Mutating a minibinder against an SDR family oxidoreductase

The target was an SDR family NAD(P)-dependent oxidoreductase from Alphaproteobacteria.

Target sequence: MAKTIVVVGYGPGVSAAMAEKFGAEGFSVALVGRTEATLAAGVEGLKTRGITADAFPADAGDPASIRSAIVRARAALGLIGVIHWNAYSGRDFGDLLAADPAKLPGLFDVALVGLLSAVQEALADLKAAGDGAVLVTNGAFGEINPMIDAVALALGEVGVPLGNAAKAKLVGLLSARLRSEGVYVGEVTIAGVVRGTGPESPGIPTLEPAAIADAFWRLFKARDEIRARIG

Starting binder: DEREERRKKKIKRYPRILKEYQDAIKDQAEYIADLLENGDDDDDDDDELEEALEQLDILIRAYKLTAMMLAQILFNDDD

Predicted complex (target, then binder):
Amino acid sequence: MAKTIVVVGYGPGVSAAMAEKFGAEGFSVALVGRTEATLAAGVEGLKTRGITADAFPADAGDPASIRSAIVRARAALGLIGVIHWNAYSGRDFGDLLAADPAKLPGLFDVALVGLLSAVQEALADLKAAGDGAVLVTNGAFGEINPMIDAVALALGEVGVPLGNAAKAKLVGLLSARLRSEGVYVGEVTIAGVVRGTGPESPGIPTLEPAAIADAFWRLFKARDEIRARIG
Amino acid sequence: DEREERRKKKIKRYPRILKEYQDAIKDQAEYIADLLENGDDDDDDDDELEEALEQLDILIRAYKLTAMMLAQILFNDDD
């Protein structure tokens, strides 16, 4: 019986390539995201390729919403063997010296709270799968690098580095914690511009979404490292 | 809504920021070309060229990081 991959944060780029790659490898595909039209187009495209798929609208930053999506995906498509966490929030925190510190926890609604909620809800399935996995997309801005810090400050976008760093740490903790449960946890760190997801940037080579999906597939099959970096 | 207004502001800002980096890189490359064309072999010219090349490397890496961050922000609308 086919297992299900739940793709959270579905849209063009990495998550579309993941849905296609795992679907082509025999998974049923649950597409999770906020925008119903985007999900419907994705399901139609997958079905045209002969892949079983369905859509489950949800807010990845709302624990009840994401838990409900996982329950509905299992009911419709069967045992969840893989969660692909591709959702993230670009919430603007602003100038560190002027911003309201009380808004800081909200930066982590998707990167921490949603991800952990999804894992907890799917845990029984991931254990029962025999080869269950949590596969996480992350950016490179959580790395300790003064140039990253300078760029983030110049752009006024300090939330992205904070979210990336927190998610990377949670992935490591989940990997260690879930090892005894027989569930793999892996992360691909994207250190470049993915084709079709950003503005035209002359002189910067783009990363192909399919190459990123292939990296996730290698991690899923090999299970011999926590993180791969592309770009 | 508030998400759409933030997206509009980001879209307006992005081409200018990237263009500024592109212009700075172009200017630095032209400066290096001038050093190579008009320099002599004394030690001060060699030091100036090494500093100019290092500055170009910094600009290129910052440009890549900026493009990467702007791409992530543009396609993140989960708030």

All structures, and all gains, losses and ties reported here, were computed rather than measured.

The first mutation was M69→T, in the binder's second helix, where methionine lay against target F141, A152, L155, E157 and P161. With this change, recognition of the target was predicted to deteriorate sharply. No reliable pose emerged. Threonine was probably too short and polar to fill this largely hydrophobic pocket.

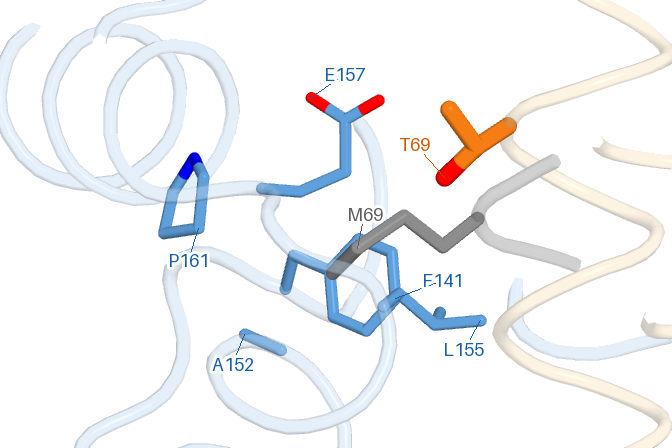
M69→T beside target F141, A152, L155, E157 and P161, with the old side chain gray, the new one orange and target residues blue. Each close-up shows one of several predicted models, with close polar atoms joined by dashes; the text goes by what most predictions agree on, which may be fewer bonds.

In the same helix, M68→F/I73→H replaced a methionine touching target F141, A191 and G192 and an isoleucine touching target E157. After these mutations, predicted affinity was much lower. The binder could not be placed with confidence. Rigid rings may have fitted poorly, though neither mutation was tested alone.

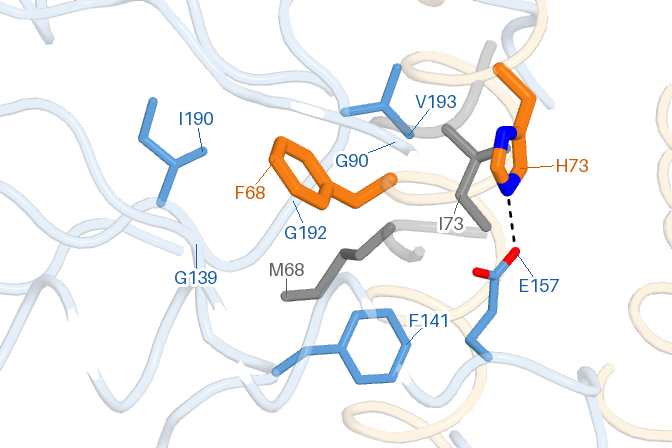
M68→F/I73→H with target F141, E157 and G192.

F75→Q/D79→Q changed the binder's C-terminal end, where F75 rested on target T197 and D79 grazed target R34. The variant was predicted to outperform the starting binder and became the working design. Q75 kept the T197 contact and hydrogen-bonded to the target's P12 backbone, while Q79 met target G9 and bonded to R34 through its own backbone. Polar partners plausibly suited these loops, but the credit could not be divided.

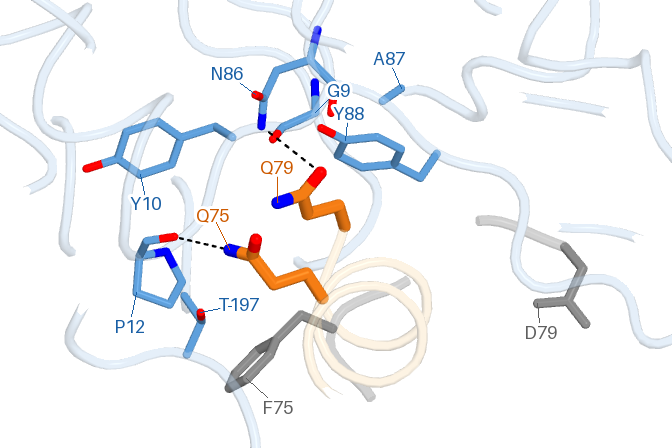
F75→Q/D79→Q near target G9, P12 and T197, with the old binder laid onto the new pose.

Next came K64→Q, at a second-helix lysine hydrogen-bonded to the backbone of target A191. Predicted affinity worsened. Q64 leaned on target I204 and lost that bond, perhaps because glutamine lacked the reach.

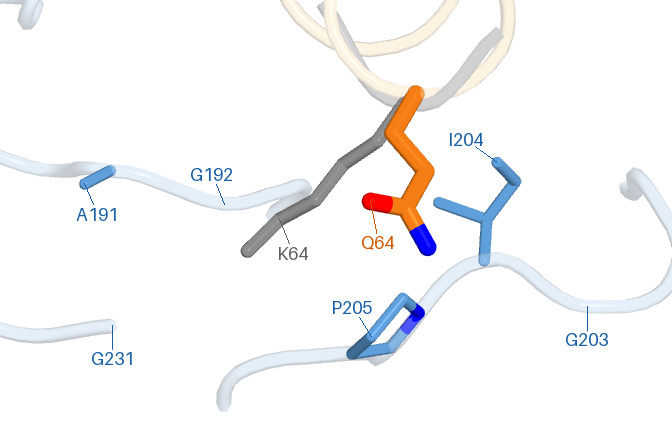
K64→Q with target A191, G192 and I204.

L18→Y/Y63→H altered both binder helices. L18 had touched target P199, while Y63 had touched target S201 and I204 and bonded to the P202 backbone. Recognition was expected to deteriorate greatly with this pair. Y18 spread across P199 and I204, H63 kept only I204, and binder Q22 lost target P202. The larger ring at 18 may have crowded this loop, although this variant alone could not assign the blame.

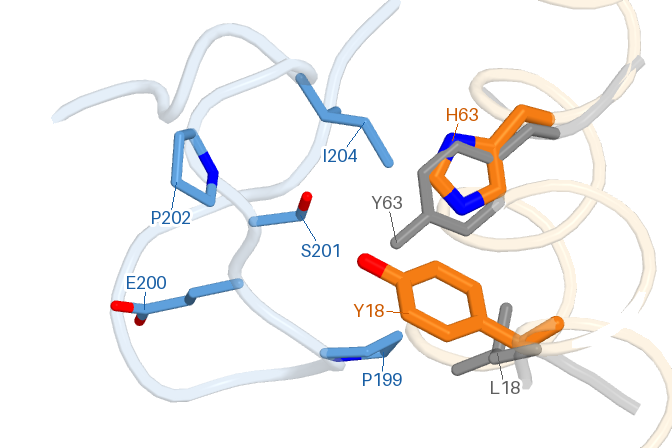
L18→Y/Y63→H with target P199, S201, P202 and I204.

A62→I/A71→S replaced two second-helix alanines, the first just reaching target M147 and V151, the second lying on target T197. Afterwards, computed affinity was about the same, and the pair was not kept. I62 settled against M147, while S71 touched target V193 and hydrogen-bonded to T197 and the V194 backbone. Losses elsewhere, including the bond from binder K64 to target A191, may have cancelled these gains.

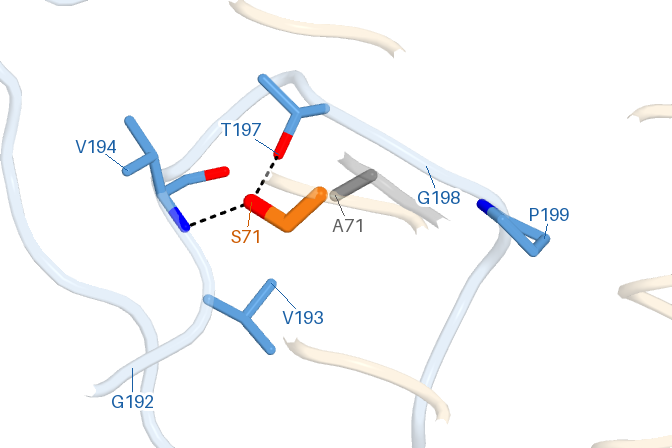
A71→S with target V193, V194 and T197.

In R61→A/K64→Y, the outgoing arginine had lain along target M147 and the lysine had bonded to the target's A191 backbone. The variant was predicted to perform worse than the working design. A61 hardly reached M147, while Y64 kept the A191 bond and added target I204. Preserving that bond was thus not enough, and either the shortened side chain at 61 or the lost positive charges may have mattered.

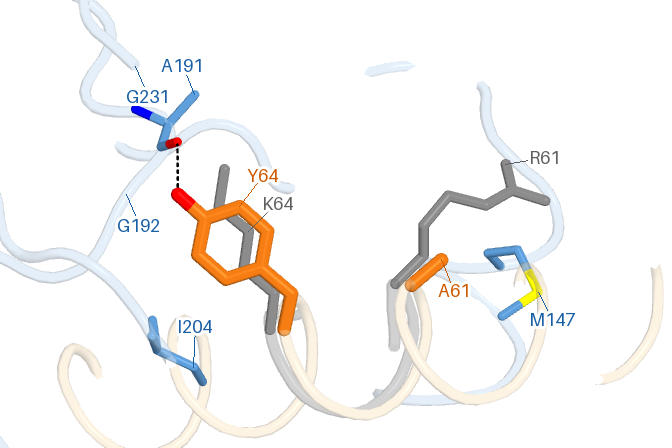
R61→A/K64→Y with target M147, A191 and I204.

Y63→H was then made alone, at the tyrosine contacting target S201, P202 and I204. Predicted affinity improved, and the mutation joined the working design. H63 stayed against I204 and hydrogen-bonded to S201, as did binder Q22. The smaller polar ring seemed to suit this loop. The result also pointed to L18→Y, alone or in combination, as the source of the earlier pair's loss.

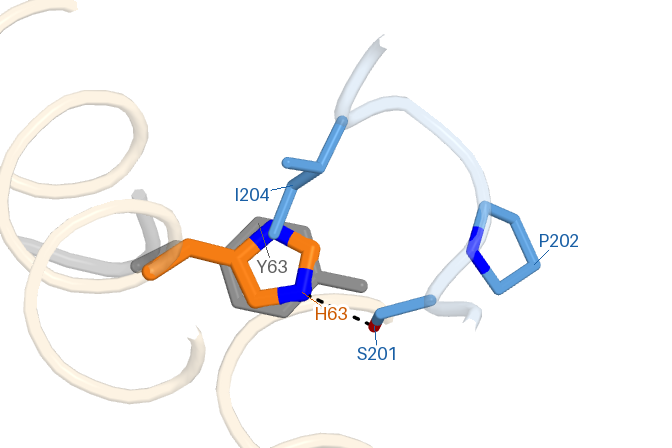
Y63→H with target S201, P202 and I204.

R61→M changed an arginine that by now only brushed target M147. Recognition was predicted to deteriorate. M61 was equally distant, so local contacts did not explain the result, although binder D77 lost contacts with target A87 and Y88. Both variants lacking R61 had fallen behind, suggesting a role for its charge or its support of the helix.

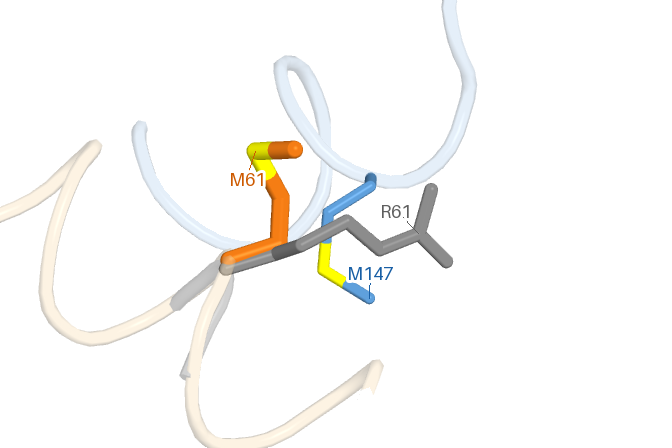
R61→M with target M147.

Y14→R, in the first helix, replaced a tyrosine that rested on target L155 and hydrogen-bonded to target E157. After the mutation, modelled affinity was lower. R14 made only a glancing contact with target P199, and binder R13 lost its bond to the L155 backbone. Arginine did not pair with the nearby glutamate, and tyrosine's combination of ring and hydroxyl apparently fitted better.

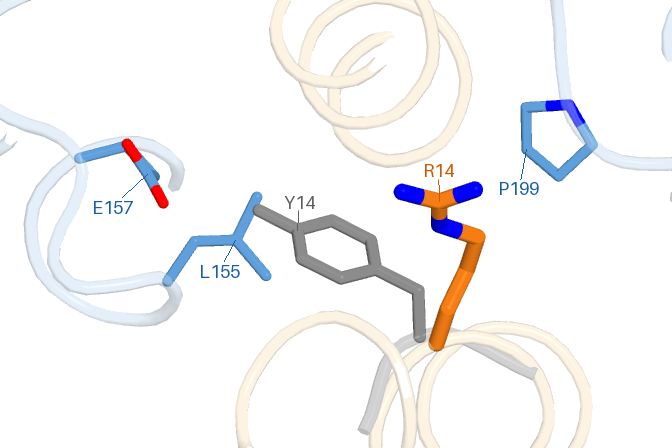
Y14→R with target L155, E157 and P199.

K10→N/D78→L replaced two charged binder residues. K10, in the first helix, had formed salt bridges with target D92 and E157 and bonded to the G156 backbone. D78, in the tail, had contacted target S89 and V110 and formed a salt bridge with R91. The variant was expected to perform worse than the working design. N10 scarcely reached E157, and L78 shifted toward target Y10 and T35 with little contact. The lost salt bridges were a likely cause, though the mutations were not separated.

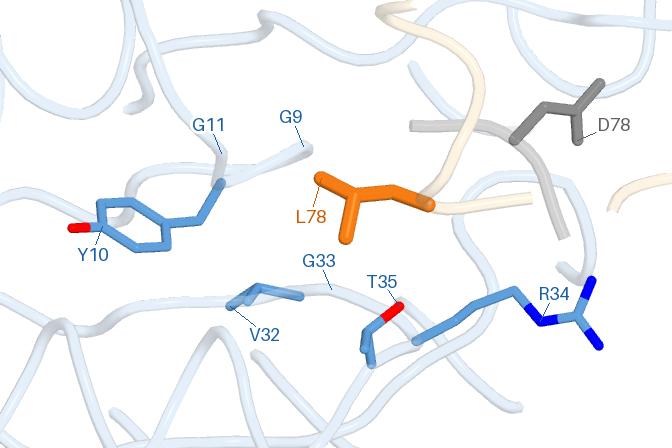
D78→L near target Y10, R34 and T35, with the old binder laid onto the new pose.

K10→R/N76→A changed that same salt-bridging lysine, along with a tail asparagine bonded to the backbone of target G90. Predicted affinity improved, and both mutations were carried forward. R10 kept the E157 salt bridge, still touched D92 and bonded to the G90 backbone, while A76 stayed against G90. Binder R13 also gained a salt bridge with E157. A richer network around this glutamate may have helped, but neither mutation could be credited alone.

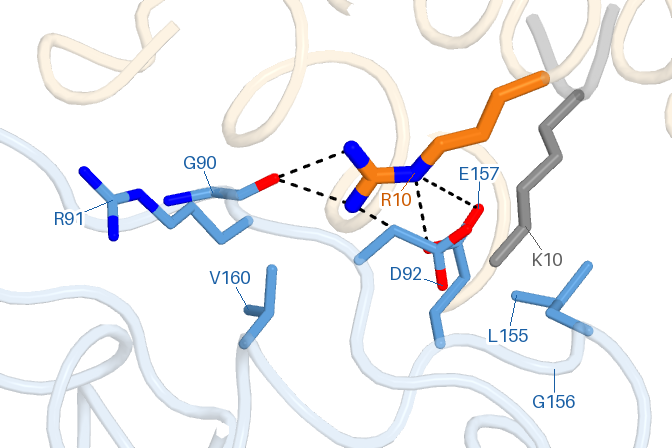
K10→R with target G90, D92 and E157.

In L74→T/D77→V, the binder's leucine had only skimmed target T197 and G198, while its aspartate had touched target A87 and bonded to the Y88 backbone. Recognition was predicted to continue essentially unaltered, and the pair was set aside. T74 remained peripheral. V77 added target V110 and kept the backbone-to-backbone bond with Y88, which probably explained the tolerance for a different side chain.

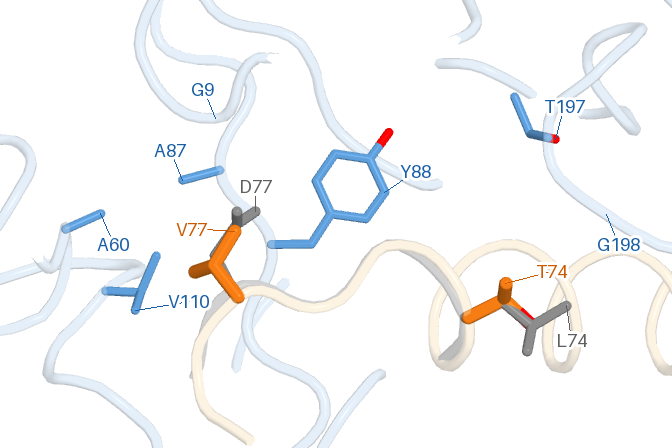
L74→T/D77→V with target A87, Y88, V110 and T197.

Q79→E changed the binder's terminal residue, which bonded to target R34 and the G90 backbone. After this mutation, computed affinity was about the same, so Q79 stayed. E79 formed a salt bridge with R34 in place of those bonds, apparently an even trade.

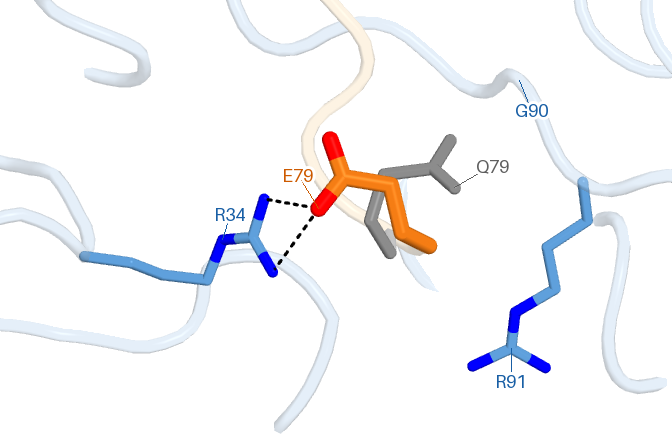
Q79→E with target R34, G90 and R91.

A67→G/D78→R replaced a second-helix alanine loosely facing target V193, P199 and I204, and the tail aspartate lying along target S89, G90 and R91. The variant was predicted to perform on par with the working design and was not adopted. G67 remained marginal, while R78 moved to target P12 and bonded to the G196 and T197 backbones. The tail seemed able to exchange one foothold for another.

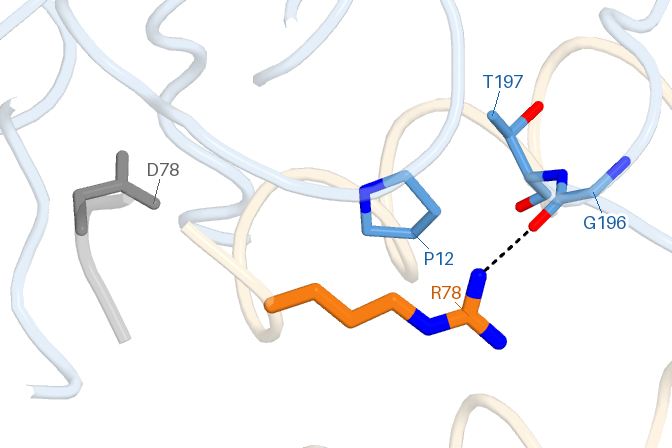
D78→R with target P12, G196 and T197, with the old binder laid onto the new pose.

The best design overall carried K10→R/Y63→H/F75→Q/N76→A/D79→Q. It was predicted to bind far better than the starting binder, with a confidently modelled interface.

Final binder: DEREERRKKRIKRYPRILKEYQDAIKDQAEYIADLLENGDDDDDDDDELEEALEQLDILIRAHKLTAMMLAQILQADDQ

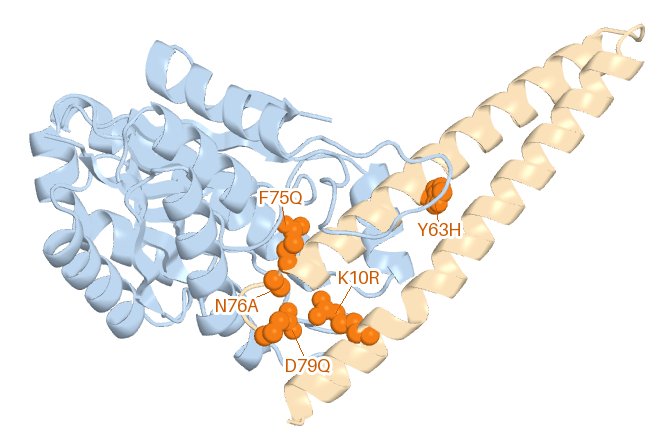
The final complex, with the target pale blue, the binder pale orange and side chains that differ from the start as orange spheres.

The predictions favored a hydrophobic core of binder L65, M68 and M69 against the target surface around F141, M147 and L155, with a long nonpolar side chain at 69. Around target E157 they favored positive residues at binder positions 10 and 13 and tyrosine at 14. The target's P199–I204 loop was best matched by binder L18 and H63, and retaining binder R61 and K64 was preferred. At the binder's C-terminal end, the Q75/Q79 pair was favored, while positions 77 to 79 tolerated some changes without gaining from them.

The predictions argued against threonine at binder position 69, a bulky ring at 18, the M68→F/I73→H pair, and removing the charges at 10 and 78 together. An added hydrogen bond or salt bridge did not by itself ensure higher predicted affinity, especially when it displaced existing contacts.